Biochemist: The target is a CBM6 domain-containing protein from Pseudomonas.

Target sequence: MSQPSSTANLLLNGDFTEEGQHWTPNSPEKARYEDGYCVLQAPGLITQDVTIASEGKFRFSVKMKTERGSACTAQVLLHPSWEMRRLDIGGGTPWSAHFVDFNVPAGTNKVSIKLEANDGPFDTYGSYFDDVKLEQR

Starting nanobody, numbered sequentially: EVQLQASGGGLVQPGGSLRLSCAASGITLDDYDSSWYRQAPGKQREVVATIIVGDIILYQDSVEGRFTISRDMAKNTVYLQMNSLKPEDTAVYFCNAKDTRIGQPKYWGQGTQVTVSS

Here is the predicted structure of the unmutated complex.
């Protein structure tokens, strides 16, 4: 029998205790890493790709915060199907935990995680991320 | 082929109103985040308003309370209602649509001129 599904996080450095390690920014100057969380300014994003070894039920979760003038997205994109799930907040939302449960179909070989400060009129307001997890359930 | 067509610009007196439209073809705007940008002569293009899936809306401080972004999914169109127009709102206005999937390009419309003068 295969091991039971674990709550082990498939993402590396999802709590940002190693600053930006394992996360690829589109614009390094738009990402800052402060005492265990990530701050992005628009139009900044960071990504991490995860090779998937099994199909089944997964949970993507993240803690997010936005300042009044910002909005952010945390996204899961499945390859090769291009199925997508997203979690969004905006408009001065305090730290809050968000998750989405989804099925990873057979034939999926990779998941891409994107954390993004969405396009907006303010370059001084931040979008904040912590506790980013991808877990098989 | 994806096309975005911005329209509704014109010449208006200070304090007047205009409604800009951005009609999309080749995509369904339901799956896109949409923004209005503007570019005044000699200035960089700037975001004016953004509407993100789930009714999250952001406005530039200088237009908040005067401008309203909205979408009509039946017409596949994004709107910018501009009230209480000021001379500093004079610019070419552009719409775009951003595919939310990683690695997808933004789509840009042609601009429409808004001129606010007495």
């Amino acid at each position: 029998m295969s091991q039971p599904s674990s709550t082990a996080n498939l993402l590396l450095n999802g709590d940002f205790t190693e600053e930006g390690q394992h996360w690829t920014p589109n614009s390094p100057e738009k990402a800052r890493y402060e005492d265990g969380y990530c701050v992005l300014q628009a139009p900044g994003l960071i990504t991490q790709d995860v090779t998937i070894a099994s199909e089944g039920k997964f949970r993507f979760s993240v803690k997010m915060k936005t300042e009044r003038g910002s909005a952010c997205t945390a996204q899961v994109l499945l390859h090769p199907s291009w199925e997508m799930r997203r979690l969004d907040i905006g408009g001065g939302t305090p730290w809050s935990a968000h998750f989405v449960d989804f099925n990873v179909p057979a034939g999926t070989n990779k998941v891409s995680i994107k954390l993004e400060a969405n396009d907006g009129p303010f370059d001084t307001y931040g979008s904040y991320f912590d506790d980013v997890k991808l877990e098989q359930r | 082929e994806v096309q975005l067509q911005a329209s509704g610009g014109g010449l208006v007196q200070p304090g007047g109103s205009l409604r800009l439209s951005c009609a999309a073809s080749g995509i369904t705007l339901d799956d896109y985040d949409s923004s209005w940008y503007r570019q005044a002569p000699g200035k960089q293009r700037e975001v004016v308003a953004t509407i993100i899936v789930g009714d999250i809306i952001l406005y530039q401080d200088s237009v908040e309370g005067r401008f309203t972004i909205s979408r009509d999914m039946a017409k596949n169109t994004v709107y910018l209602q501009m009230n209480s127009l000021k001379p500093e709102d004079t610019a070419v206005y552009f719409c775009n649509a951003k595919d939310t999937r990683i690695g997808q390009p933004k789509y840009w419309g042609q601009g429409t001129q808004v001129t606010v003068s007495s």

Structural biologist: All structures and binding effects here are computed predictions rather than laboratory measurements.

Biochemist: What does K98Y/T100D do in CDR3?

Structural biologist: Predicted affinity falls sharply, so the starting nanobody remains the parent sequence. Its Lys98 forms a salt bridge with target Glu116, while Thr100 rests against target Arg86 and makes backbone hydrogen bonds to Gln75 and Lys114. Losing the lysine's charge may matter, but the new design cannot be placed reliably on the target.

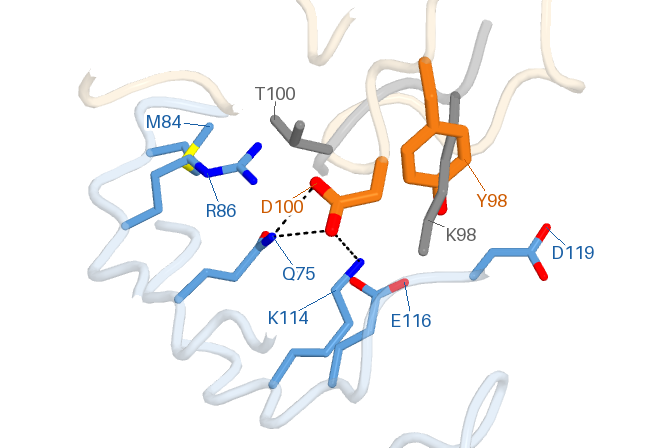
K98Y/T100D near target Arg86 and Glu116, with old side chains gray, new ones orange and target residues blue. Throughout, dashed lines are the polar contacts of just the one model drawn; the discussion ignores those that don't recur across predictions.

Biochemist: And R101V/Q104W, in the same loop?

Structural biologist: It lowers predicted affinity. Binder Arg101 lies across target Leu77, Trp82 and Met84 and hydrogen-bonds to the Trp82 backbone. The shorter valine loses that bond and Met84. Trp104 merely grazes target Glu116, as Gln104 did Trp82, apparently offering little compensation.

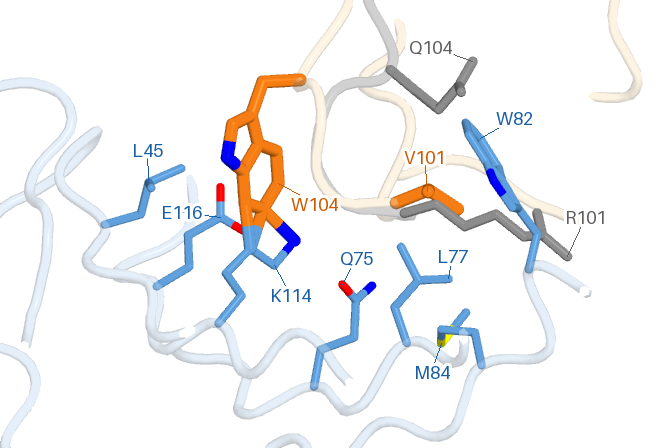
R101V/Q104W with target Leu77, Trp82, Met84 and Glu116.

Biochemist: What about G54S in CDR2?

Structural biologist: Predicted affinity rises, and this becomes the parent sequence. Glycine has no stable contact, whereas serine hydrogen-bonds to target Asp88, its hydroxyl being a natural partner for a carboxylate. Binder Ile52 and Ile56 also gain packing against target Asp88 and Gly90, respectively.

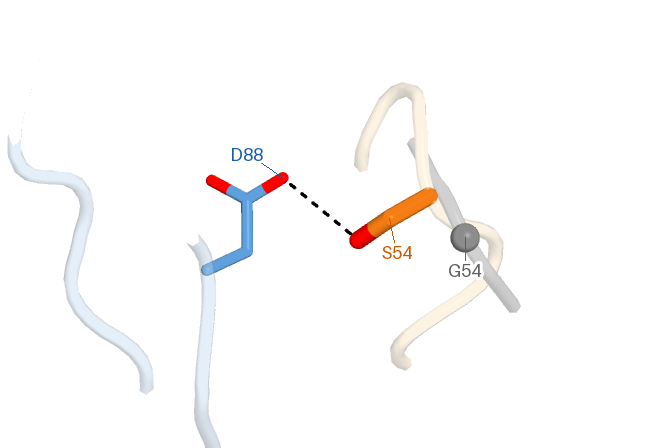
G54S beside target Asp88.

Biochemist: How does S35A/I102L fare, across CDR1 and CDR3?

Structural biologist: Predicted affinity holds about steady, and neither substitution is kept. Alanine gives up Ser35's faint contact with target Asp119. Ile102 only brushes target Trp82 and Lys114, while leucine settles against Thr47, Leu77 and Lys114, yet the pair brings no net benefit.

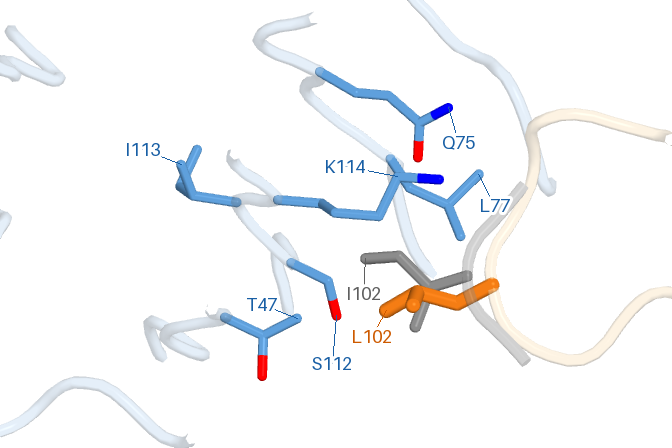
I102L among target Thr47, Leu77 and Lys114.

Biochemist: And D33P in CDR1?

Structural biologist: Predicted affinity is essentially unchanged, so the parent sequence stays. Proline loses Asp33's salt bridge to target Arg86, and binder Ser54 lets go of target Asp88. However, binder Asp31 gains a backbone hydrogen bond to Arg86 and Ile52 reaches target Ala71, which may offset the losses.

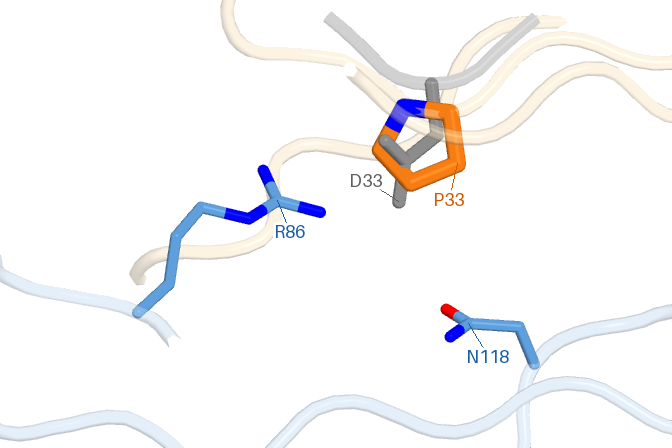
D33P near target Arg86 and Asn118.

Biochemist: What happens with L58I/I102S, in CDR2 and CDR3?

Structural biologist: Predicted affinity rises, and both are carried forward. Ile58 keeps leucine's packing on target Gly69, Ser70 and Ala71 but leaves Pro121. Ser102, like isoleucine, only skims target Trp82 and Lys114. Framework Asp61 gains contact with target Tyr125, but these small shifts neither clearly explain the gain nor single out one substitution.

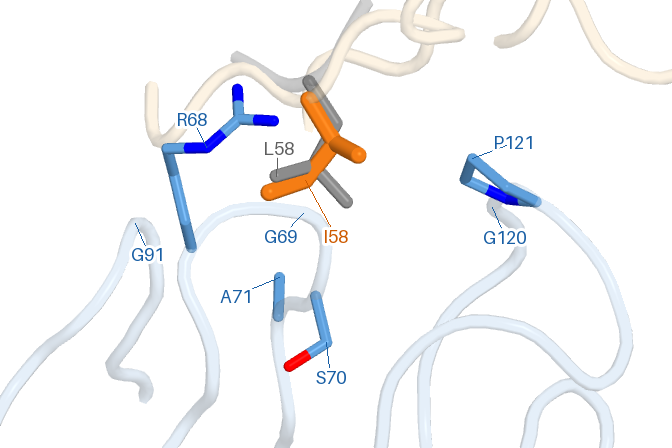
L58I beside target Gly69, Ser70, Ala71 and Pro121.

Biochemist: What does R101Y do in CDR3?

Structural biologist: Predicted affinity falls steeply, and arginine stays. The contacts don't explain it: both residues cover target Leu77, Trp82 and Met84 and make a backbone hydrogen bond to Lys114. Arginine's flexibility or positive charge may supply something a rigid, neutral ring cannot.

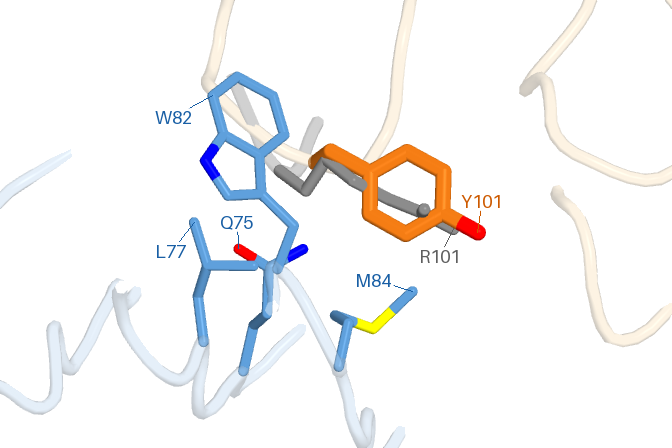
R101Y against target Leu77, Trp82 and Met84.

Biochemist: And the pair T100E/R101Y?

Structural biologist: Predicted affinity falls, though less than with R101Y alone, and the pair is dropped. Thr100 hydrogen-bonds to target Gln75 and touches Glu116. Glutamate keeps the backbone bond to Gln75, reaches Met84 and forms a salt bridge with Arg86, which may soften the loss. Binder Tyr101 now touches only Met84.

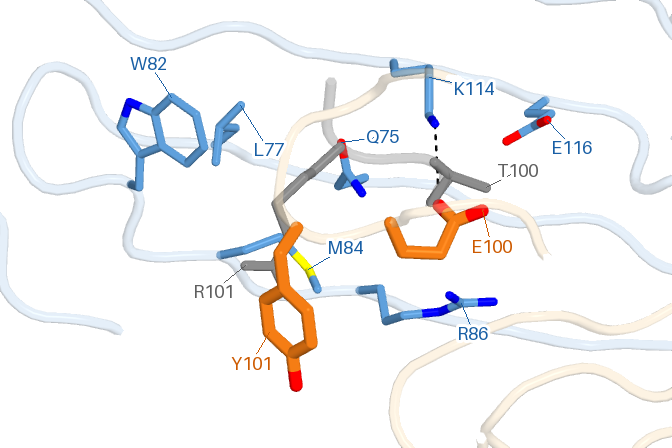
T100E/R101Y with target Gln75, Met84 and Arg86.

Biochemist: What about V53T/S102T, in CDR2 and CDR3?

Structural biologist: The parent sequence stands, because predicted affinity falls. Thr53 replaces valine's packing on target Arg86 with a hydrogen bond, and Thr102 presses against target Trp82, which serine only brushed. Neither change looks harmful, so the contacts leave the decline unexplained.

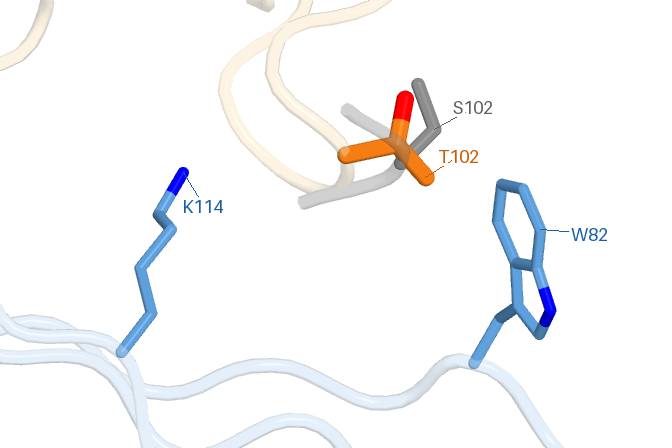
S102T near target Trp82 and Lys114.

Biochemist: How does D31N/T100E do, in CDR1 and CDR3?

Structural biologist: Predicted affinity rises, giving a new parent sequence. Neither residue at binder position 31 has a lasting contact. Glu100 leaves threonine's contact with target Glu116, lies against Met84 and Arg86, and makes backbone hydrogen bonds to Gln75 and Arg86. Binder Ser102 now hydrogen-bonds to target Gln75 and Glu116, although Lys98 loses a salt bridge to Asp119. A better-seated CDR3 is a plausible cause, but D31N may contribute.

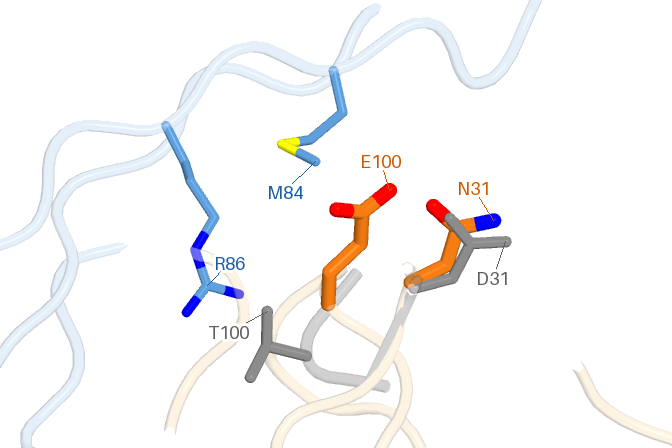
D31N/T100E with target Met84 and Arg86, the old binder overlaid on the new pose.

Biochemist: And G103Y/Q104L, further along CDR3?

Structural biologist: Predicted affinity falls, and both are discarded. Gly103 grazes target Leu45, and the bulky tyrosine does no more than graze Thr47, Ser112 and Lys114. Leucine loses Gln104's packing on target Trp82. Binder Glu100 shifts from target Met84 to a salt bridge with Lys114, close to the like-charged Glu116, suggesting a less favorable loop position.

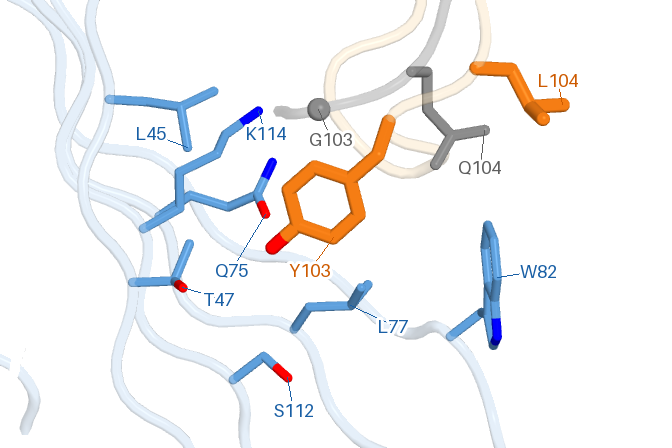
G103Y/Q104L near target Leu45, Thr47, Trp82 and Lys114.

Biochemist: What comes of K98P/Q104M in that loop?

Structural biologist: There is a large fall in predicted affinity, so neither is kept. Proline removes Lys98's salt bridge to target Glu116 and may constrain the backbone. Met104 touches target Pro43 instead of Trp82. Framework Tyr37 and Asp61 also lose target Phe122 and Tyr125, so the disturbance extends beyond CDR3 despite a few new contacts.

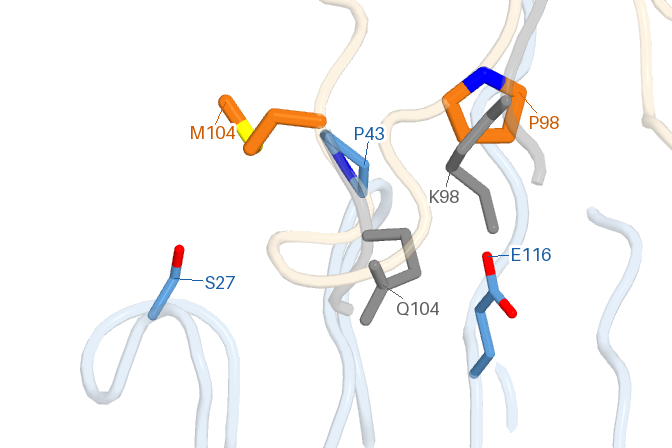
K98P/Q104M with target Pro43 and Glu116, the old binder overlaid on the new pose.

Biochemist: And I58N/K98H, in CDR2 and CDR3?

Structural biologist: Predicted affinity falls sharply, leaving the parent sequence in place. Polar Asn58 keeps target Gly69 but trades isoleucine's Ser70 and Ala71 contacts for Pro121 and Phe122. Histidine, shorter than lysine and mostly neutral, loses the salt bridge to target Glu116, which binder Glu100 now approaches. Either substitution could be responsible.

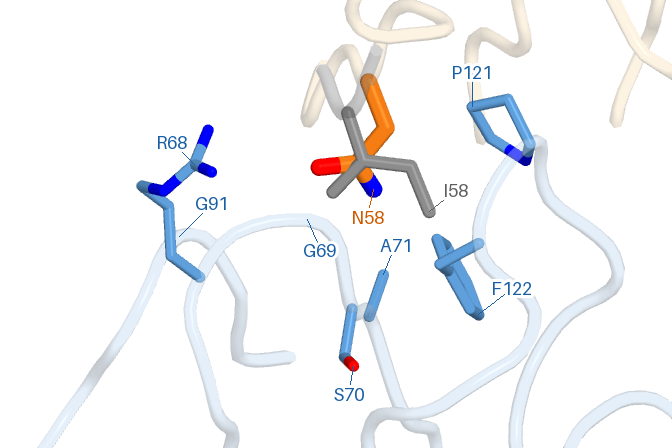
I58N with target Gly69, Ser70, Ala71, Pro121 and Phe122.

Biochemist: What does R101A do in CDR3?

Structural biologist: It brings a steep fall in predicted affinity and is not retained. Alanine touches only target Met84, giving up arginine's packing on Leu77 and Trp82 and its bond to the Trp82 backbone. Binder Glu100 and Ser102 also lose hydrogen bonds to target Arg86 and Gln75, respectively, suggesting that arginine steadies its neighbors.

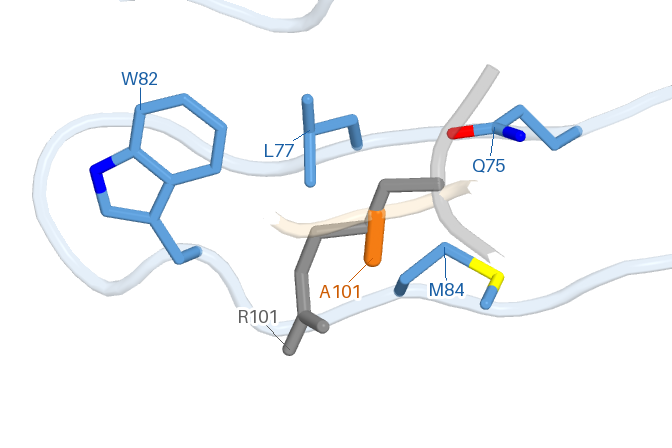
R101A facing target Leu77, Trp82 and Met84.

Biochemist: And S102T alone, in the same loop?

Structural biologist: Predicted affinity falls markedly, so serine stays. Ser102 hydrogen-bonds to target Gln75 and Glu116 and nestles against Lys114, whereas threonine rests only on Trp82. Binder Arg101 loses its packing on Trp82, and Glu100 moves toward the like-charged Glu116. The extra methyl group may prevent this snug arrangement.

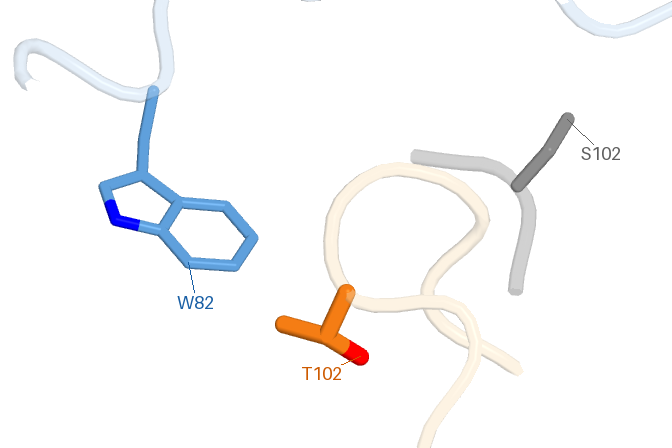
S102T beside target Trp82, the old binder overlaid on the new pose.

Biochemist: Which design is best overall?

Structural biologist: The one carrying D31N/G54S/L58I/T100E/I102S. Its predicted affinity is far above the starting nanobody's, and its interface is modelled with confidence.

Final sequence: EVQLQASGGGLVQPGGSLRLSCAASGITLDNYDSSWYRQAPGKQREVVATIIVSDIIIYQDSVEGRFTISRDMAKNTVYLQMNSLKPEDTAVYFCNAKDERSGQPKYWGQGTQVTVSS

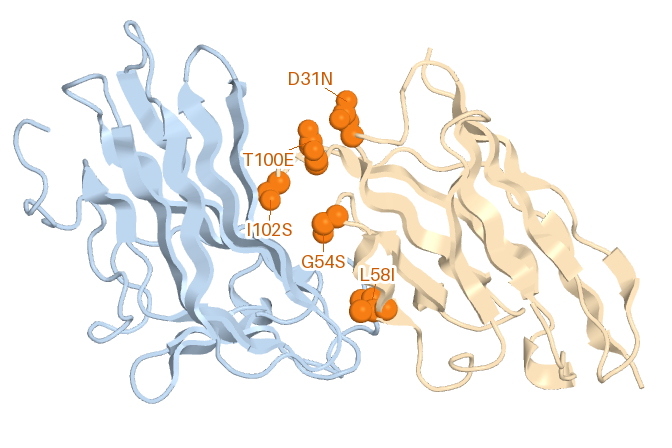
The final complex, target pale blue and binder pale orange, with side chains differing from the start as orange spheres.

Biochemist: So what does this target want from a binder?

Structural biologist: In CDR3, the predictions favor long, flexible Arg101 across target Leu77, Trp82 and Met84, and small, polar Ser102 bonding to Gln75 and Glu116. They also favor Lys98 opposite target Glu116 and Glu100 along Met84 and Arg86, although those positions only changed alongside others.

In CDR2, they favor a small hydrogen-bond donor at 54 for target Asp88. Hydrophobic Ile52, Val53, Ile56 and Ile58 pack against the target's surface around Arg86 to Gly90 and Gly69 to Ala71. Untested contacts complete the interface: binder Asp61 and Glu64 pair with target Arg68, Tyr37, Thr50 and Lys106 engage Asp119, and Val47 covers Gly120 and Pro121. Binder Asp33's salt bridge to target Arg86 appears replaceable.

The predictions argue against shortening Arg101 or swapping it for tyrosine, putting threonine at 102, and combinations that remove Lys98 or Gln104. An added contact is not enough, especially if it displaces CDR3 and brings Glu100 near the target's acidic Glu116.